# Reshaping a nanobody against a Bifidobacterium DUF4176 protein

A helical leucine on the target lies at the heart of this site, with the nanobody's CDR1, CDR2 and framework gathered around it. The target is a DUF4176 domain-containing protein from an unclassified Bifidobacterium, possibly just one domain of it.

Target sequence: MFRTDEWLPIGSVVHVEDTNRLLMIAGAMQRDEATGKLWDYMGYPYPEGSTDPLKGVLFNKSGVDGVYSIGYLPAEGLNYLQMLKENEPEYLKAKEQAGSGADSVPADDGDEPAGDGGEA

Starting nanobody: QVQLQESGGGLVQPGGSLRLSCAASGSVDDILVIGWYRQAPGKQRELVAAIINGERIEYADSVKGRFTISRDNAKNTVYLQMNSLKPEDTAVYYCTAMLYSDLKFYWGQGTQVTVSS

Computed backbone of the complex, before any changes:
């Protein structure tokens, strides 16, 4: 079972714990506007992608239990990963402040309702 | 795990040349990305050049035509030939590698390159 604390490239195809669909990563350091909480990733079901932009799935690195494809890494992509790493301390501080339960399990109180982050 | 050891930095005049070397050891068959980043004072670390999947070469736009990355697989060594150096190339240059197995960036200690008259 592959797990990492490193940022995965946009376009990576992953599996998330307790889900039955693969997800394609489409965003990093994402805010759920409804709750104000921050999530490591937003992804869309793979292979369909963004068929409904309102159905993106929010999840954290800790929920990723499989990596099926690593996204394309041009020079700009490599720099983007490095920028995410450099900004991570501020992001983690903001994430803790935005979600007082952020130091618990990765998926706060059913905050993955949109995709099929698992529970129907 | 991979270990990276850099050499070749120094002081040069504008228009001069330097060649950086980075010797890799450990899990060298697991390398997905190997190359060079640099960081000038007050700036974010930025890509200079990289070899990806042993085949594709990427350069930052600011160094294209002046810098060349190459490797010697028998020695597990990557080189950065830096020609036509400018004061804006002044930075600490870091060798880096990312492994397939963990997607972690590993870094050398850095070598200072200073371009000034």
């Amino acid at each position: 079972m592959f797990r990492t604390d490193e940022w995965l490239p946009i376009g990576s195809v992953v599996h998330v714990e307790d889900t039955n669909r693969l997800l394609m990563i489409a965003g990093a350091m994402q805010r759920d506007e409804a709750t104000g909480k921050l999530w490591d990733y937003m992804g869309y079901p793979y292979p369909e992608g963004s068929t409904d932009p309102l159905k993106g799935v929010l999840f954290n690195k800790s929920g990723v239990d499989g990596v099926y494809s690593i996204g394309y890494l041009p020079a700009e992509g490599l720099n983007y990963l490095q920028m995410l790493k450099e900004n991570e301390p501020e992001y983690l501080k903001a994430k803790e402040q935005a979600g007082s339960g952020a130091d618990s399990v990765p998926a706060d109180d059913g905050d993955e309702p949109a995709g099929d982050g698992g529970e129907a | 795990q991979v270990q990276l050891q850099e050499s070749g930095g120094g002081l040069v005049q504008p228009g001069g040349s330097l060649r950086l070397s980075c010797a890799a050891s450990g899990s060298v068959d697991d390398i997905l990305v190997i190359g060079w980043y640099r960081q000038a004072p007050g700036k974010q670390r930025e890509l200079v050049a990289a070899i990806i999947n042993g085949e594709r070469i990427e350069y930052a736009d600011s160094v294209k035509g002046r810098f060349t990355i190459s490797r010697d697989n028998a020695k597990n060594t990557v080189y950065l030939q830096m020609n036509s150096l400018k004061p804006e190339d002044t930075a600490v240059y870091y060798c880096t590698a990312m492994l397939y197995s963990d997607l972690k960036f590993y870094w050398g200690q850095g070598t200072q390159v200073t371009v000034s008259s």

All structures and binding effects here are computed, not measured. Numbering runs sequentially along each chain rather than following an antibody scheme.

That leucine, target Leu78, meets binder Val33, Leu47 and Ile52, while binder Tyr37 hydrogen-bonds to its backbone. CDR2 follows the loop leading into the helix, and CDR3 reaches the target's N-terminal segment. Each variant is built on the running best, and its replacements, all in the binder, carry forward only if predicted binding improves.

## Gly54→Glu/Arg56→Tyr

Modeling suggests that with Gly54→Glu/Arg56→Tyr the binder loses much of its affinity. In CDR2, Gly54 has no lasting contact, whereas Arg56 lies against target Tyr72 and hydrogen-bonds to the Leu73 backbone. The variant cannot be placed reliably; losing that bond is a plausible cause, though the replacements are not separated.

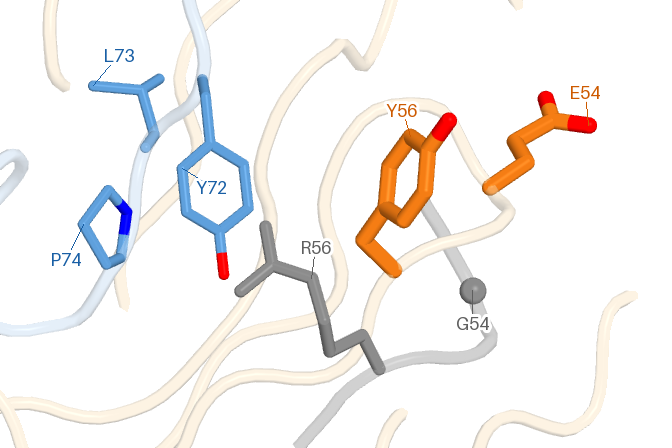
Gly54→Glu/Arg56→Tyr near target Tyr72, Leu73 and Pro74, with old side chains gray, new ones orange and target residues blue. In every panel, a dashed line is a polar contact in that particular model; the discussion ignores those that don't recur across predictions.

## Asp102→Asn

Set against the running best, Asp102→Asn is predicted to bind better and is kept. Both versions of this CDR3 residue hydrogen-bond through their backbone to target Thr4, so the contacts do not explain the gain. Removing a negative charge near target Asp5 and Glu6 may ease repulsion.

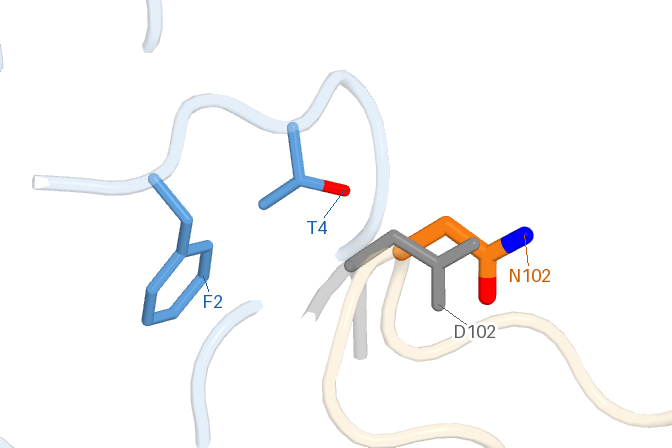
Asp102→Asn beside target Phe2 and Thr4.

## Leu103→Met/Lys104→Arg

The prediction for Leu103→Met/Lys104→Arg is improved binding, and both CDR3 replacements carry forward. Leu103 touches target Phe2, Leu8 and Ile70; methionine settles against Pro9 and Ile70. Lys104 only grazes target Glu6, whereas arginine rests on it and forms salt bridges with Asp5 and Glu6. The broad guanidinium group seems well suited to that acidic pair, but methionine may share the credit.

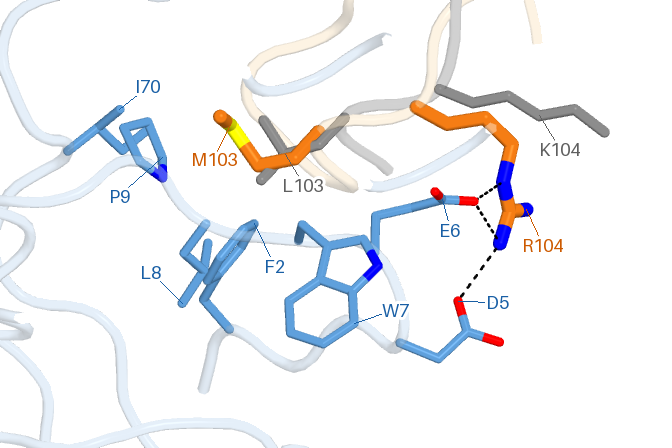
Leu103→Met/Lys104→Arg among target Phe2, Asp5, Glu6, Leu8, Pro9 and Ile70.

## Asn102→Asp/Arg104→Glu

Here Asn102→Asp/Arg104→Glu is examined, and computed binding is greatly diminished. Asn102's backbone bond to target Thr4 and Arg104's salt bridges give way to a complex with no dependable geometry. Placing two carboxylates near target Asp5 and Glu6 probably turns attraction into repulsion.

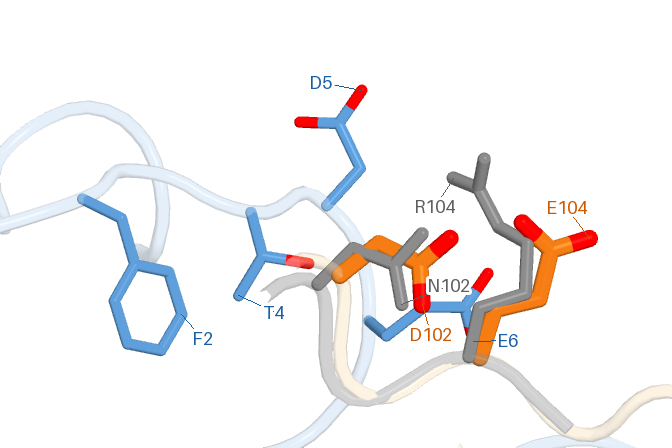
Asn102→Asp/Arg104→Glu with target Phe2, Thr4, Asp5 and Glu6.

## Arg56→Trp/Glu58→Ile

For Arg56→Trp/Glu58→Ile, predicted binding is far lower. Arg56 hydrogen-bonds to target Tyr72 and the Leu73 backbone, while binder Glu58 covers target Pro74 and Ala75 and bonds to the latter's backbone. No convincing arrangement emerges afterwards, perhaps because these hydrophobic side chains cannot reproduce CDR2's polar grip on the main chain.

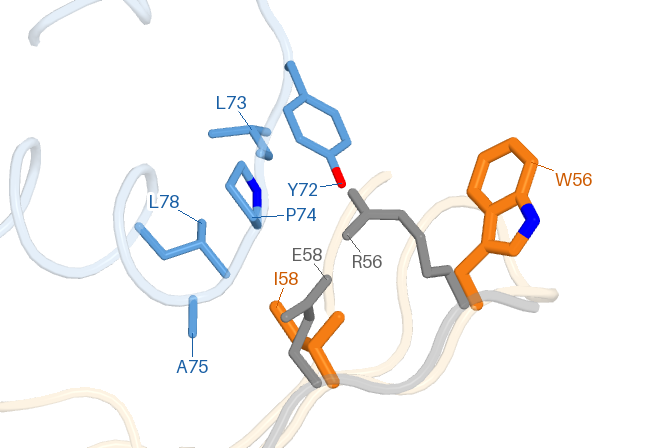
Arg56→Trp/Glu58→Ile along target Tyr72 to Ala75 and Leu78.

## Ile52→Val/Met98→Ile

Modeling suggests that the binder gains affinity with Ile52→Val/Met98→Ile, which becomes the running best. In CDR2, Ile52 presses on target Leu78, while the shorter valine just brushes Leu73 and Leu78. In CDR3, position 98 shifts its faint contacts from target Leu73 and Leu81 to Leu78 and Leu81. These contacts do not explain the gain or assign it to either replacement.

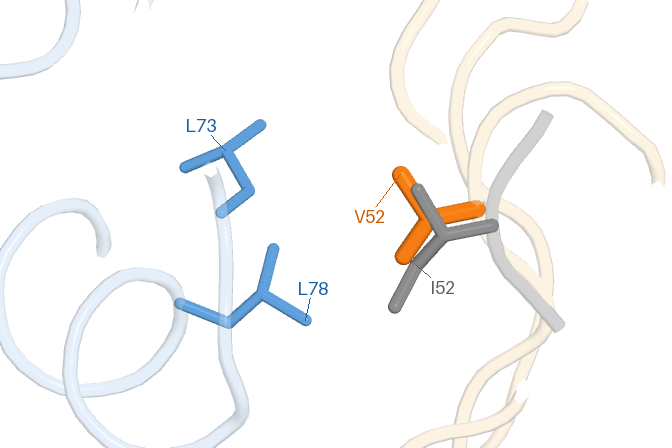
Ile52→Val beside target Leu73 and Leu78.

## Met103→Leu/Arg104→Lys

Against the running best, Met103→Leu/Arg104→Lys is predicted to be far inferior. Met103 now lies on target Leu8, Pro9 and Ile70; leucine trades Pro9 for Phe2. Lysine still touches target Glu6 but forms no salt bridge. A new contact between binder Leu32 and target Ile70 apparently cannot compensate, and the reversal again favors methionine and arginine as a pair.

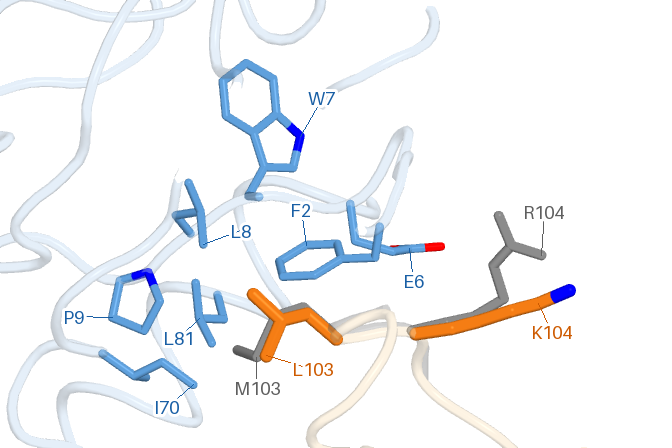
Met103→Leu/Arg104→Lys among target Phe2, Glu6, Leu8, Pro9 and Ile70.

## Val33→Thr/Phe105→Leu

The prediction for Val33→Thr/Phe105→Leu is severely weakened binding. CDR1's Val33 sits on target Leu78, and CDR3's Phe105 on target Leu81 and Gln82; the variant has no trustworthy placement. A hydroxyl beside leucine and the loss of a broad ring could each loosen packing on the helix.

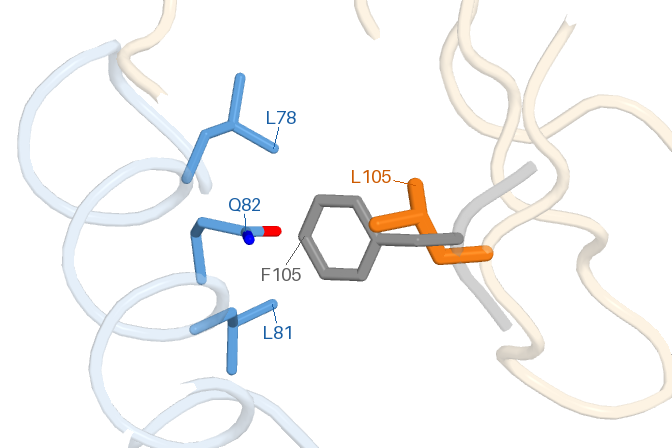
Phe105→Leu facing target Leu78, Leu81 and Gln82.

## Arg56→Trp/Arg104→His

With Arg56→Trp/Arg104→His, computed binding is sharply diminished. Tryptophan stays against target Tyr72 but loses the bond to the Leu73 backbone. Histidine touches and hydrogen-bonds to target Glu6, yet, being shorter and mostly neutral, makes no salt bridges. Binder Phe105 also slips off target Gln82. Any of these losses may contribute.

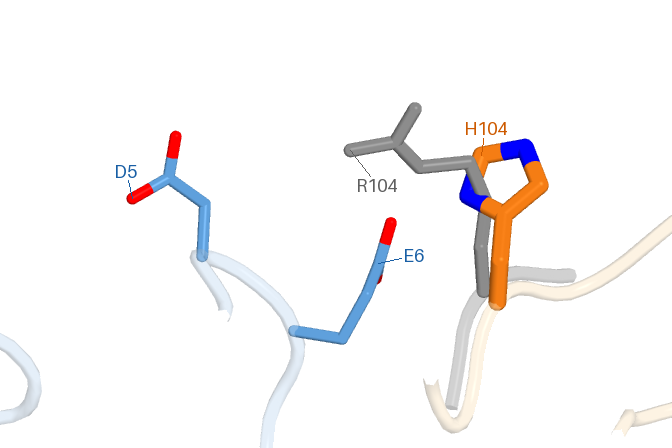
Arg104→His beside target Asp5 and Glu6.

## Ile98→Val/Asn102→Arg

For Ile98→Val/Asn102→Arg, expected binding is much lower. Ile98 only skims target Leu78 and Leu81, and binder Asn102 reaches target Thr4 through its backbone, yet the variant finds no well-defined binding mode. The contacts leave this unexplained, but extra positive charge in CDR3 is evidently no guarantee of improvement.

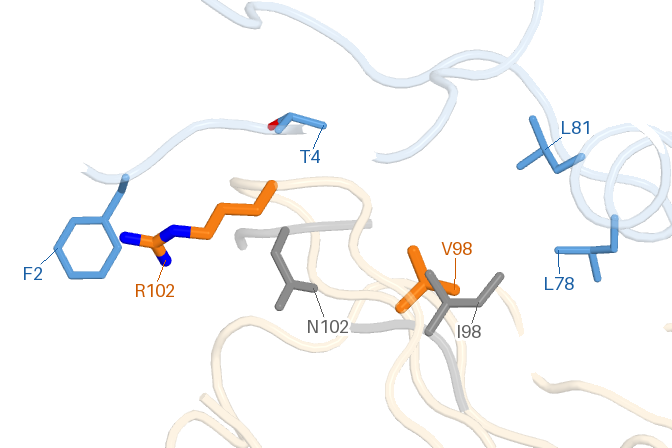
Ile98→Val/Asn102→Arg with target Phe2, Thr4, Leu78 and Leu81.

## Asn53→Gly

Modeling suggests that the binder retains about the same affinity with Asn53→Gly, so asparagine stays. Neither residue at this CDR2 position engages the target consistently. Binder Leu32 picks up target Ile70, without evident benefit.

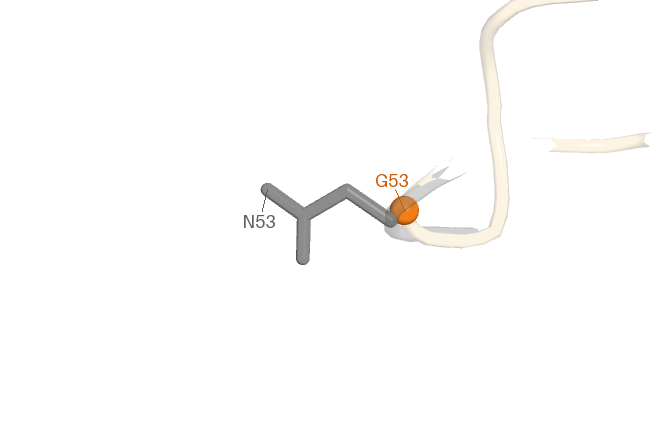
Asn53→Gly, with no target residue near enough to draw.

## Tyr100→Asn/Phe105→His

Compared with the running best, Tyr100→Asn/Phe105→His is predicted to bind far worse. CDR3 position 100 brushes target Phe2 and Ile70 either way. Histidine gives up Phe105's seat on target Leu81 and Gln82, merely grazing Glu6 and Gln82, although binder Leu32 gains target Ile70. The smaller, more polar ring is the likelier culprit, but this variant does not isolate it.

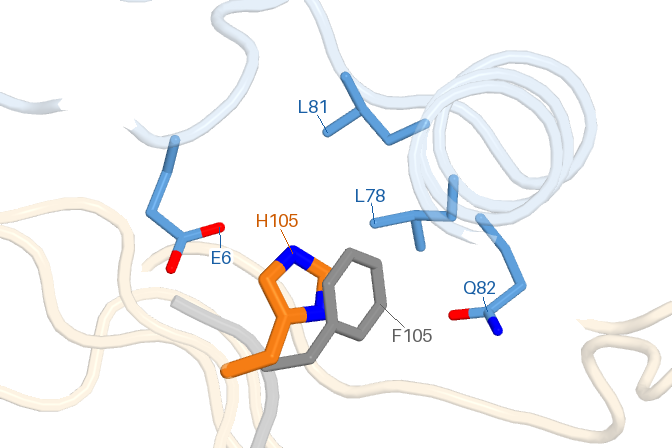
Phe105→His near target Glu6, Leu78, Leu81 and Gln82.

## Met103→Thr/Arg104→Ile

The prediction for Met103→Thr/Arg104→Ile is greatly weakened binding. The original pair spans target Leu8, Pro9 and Ile70 and the acidic Asp5 and Glu6; the variant's position is uncertain. Short, branched side chains probably lack the reach, and isoleucine offers no charge.

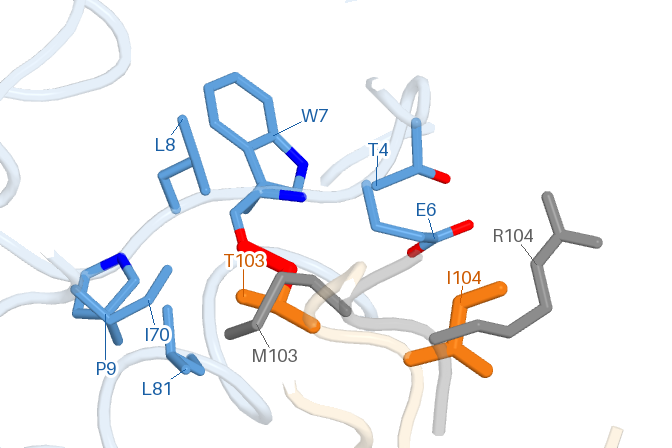
Met103→Thr/Arg104→Ile among target Thr4, Glu6, Leu8, Pro9 and Ile70.

## Val33→Ile

Here Val33→Ile is examined, and modeled binding is diminished. Both side chains rest on target Leu78, so no lost contact accounts for it. The extra carbon may crowd an already snug fit.

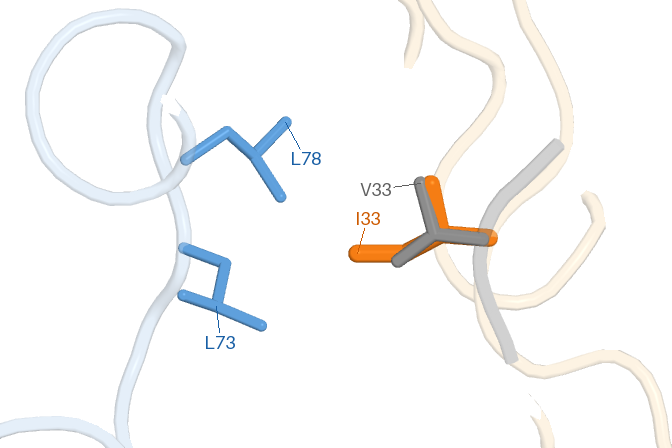
Val33→Ile beside target Leu73 and Leu78.

## Glu55→Thr

For Glu55→Thr, predicted binding is roughly steady, and glutamate stays. Neither side chain holds a contact with the target, which may be why this CDR2 charge matters little.

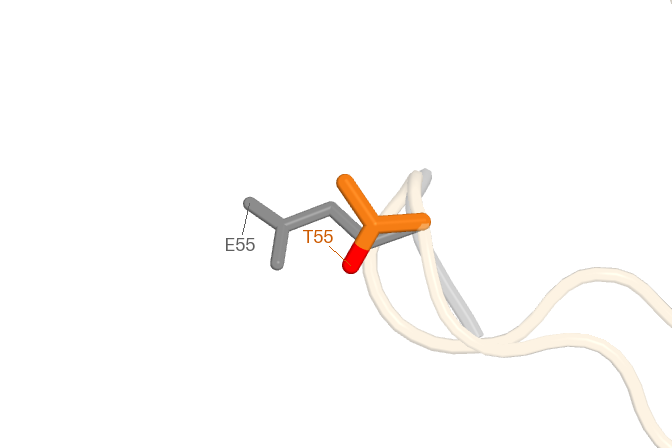
Glu55→Thr, with no target residue within drawing distance.

## Arg56→Met

Modeling suggests a large loss of affinity with Arg56→Met. Methionine preserves the packing against target Tyr72 but cannot donate arginine's hydrogen bond to the Leu73 backbone. This lone replacement suggests that packing is insufficient here, consistent with the paired variants carrying tyrosine or tryptophan.

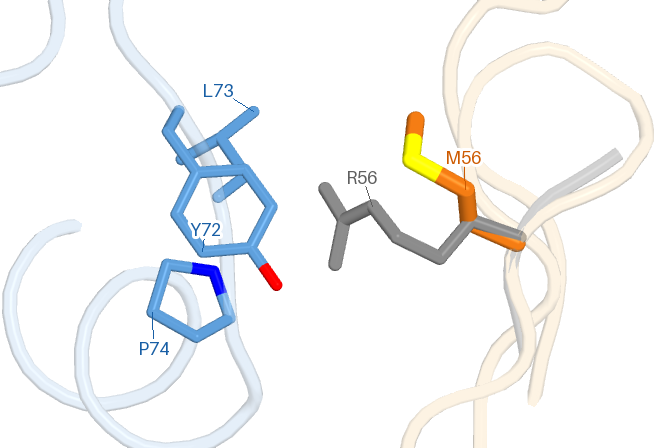
Arg56→Met beside target Tyr72, Leu73 and Pro74.

## Phe105→Met

Set against the running best, Phe105→Met is inferior in predicted binding. Phenylalanine covers target Leu81 and Gln82, whereas methionine scarcely reaches Gln82. A broad, flat, nonpolar surface seems to matter, which also fits the paired variants carrying leucine or histidine.

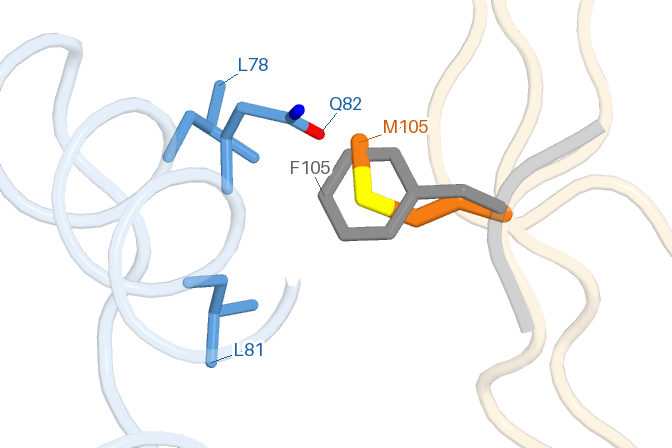
Phe105→Met facing target Leu78, Leu81 and Gln82.

## What this target wants from a binder

The best design overall carries Ile52→Val/Met98→Ile/Asp102→Asn/Leu103→Met/Lys104→Arg. It is predicted to bind far better than the start, with moderate confidence in the modeled interface.

Final nanobody: QVQLQESGGGLVQPGGSLRLSCAASGSVDDILVIGWYRQAPGKQRELVAAIVNGERIEYADSVKGRFTISRDNAKNTVYLQMNSLKPEDTAVYYCTAILYSNMRFYWGQGTQVTVSS

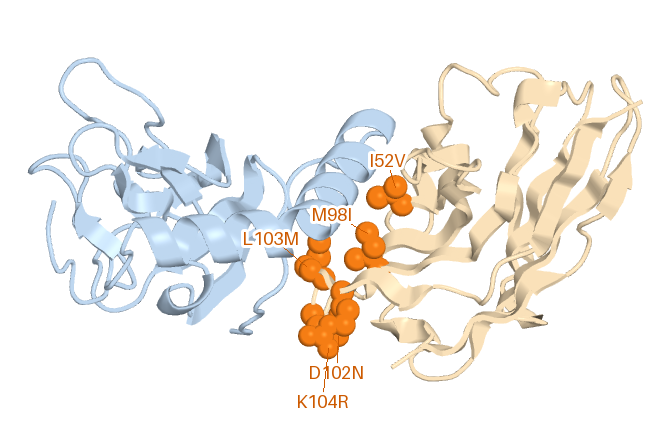
The final complex, with the target pale blue, the binder pale orange and side chains that differ from the start as orange spheres.

At the target's N-terminal segment, the predictions favor neutral Asn102, flexible hydrophobic Met103 and cationic Arg104 in the binder. Methionine lies on target Leu8, Pro9 and Ile70, and arginine pairs with target Asp5 and Glu6, though neither is tested alone.

Along the target's Tyr72 to Ala75 stretch, they favor side chains that both pack and hydrogen-bond to backbone: binder Arg56 most clearly, and probably Glu58. On the helix bearing target Leu78, Leu81 and Gln82, they favor the binder's compact Val33 and aromatic Phe105, with Val52 and Ile98 as a lightly touching pair. Framework Tyr37, Leu47 and Trp107 also hold this helix but are never varied.

The predictions argue against acidic residues at binder positions 102 and 104, giving up either interface arginine, enlarging Val33 or replacing the phenyl ring at 105. Binder positions 53 and 55 tolerate the replacements tried but gain nothing from them.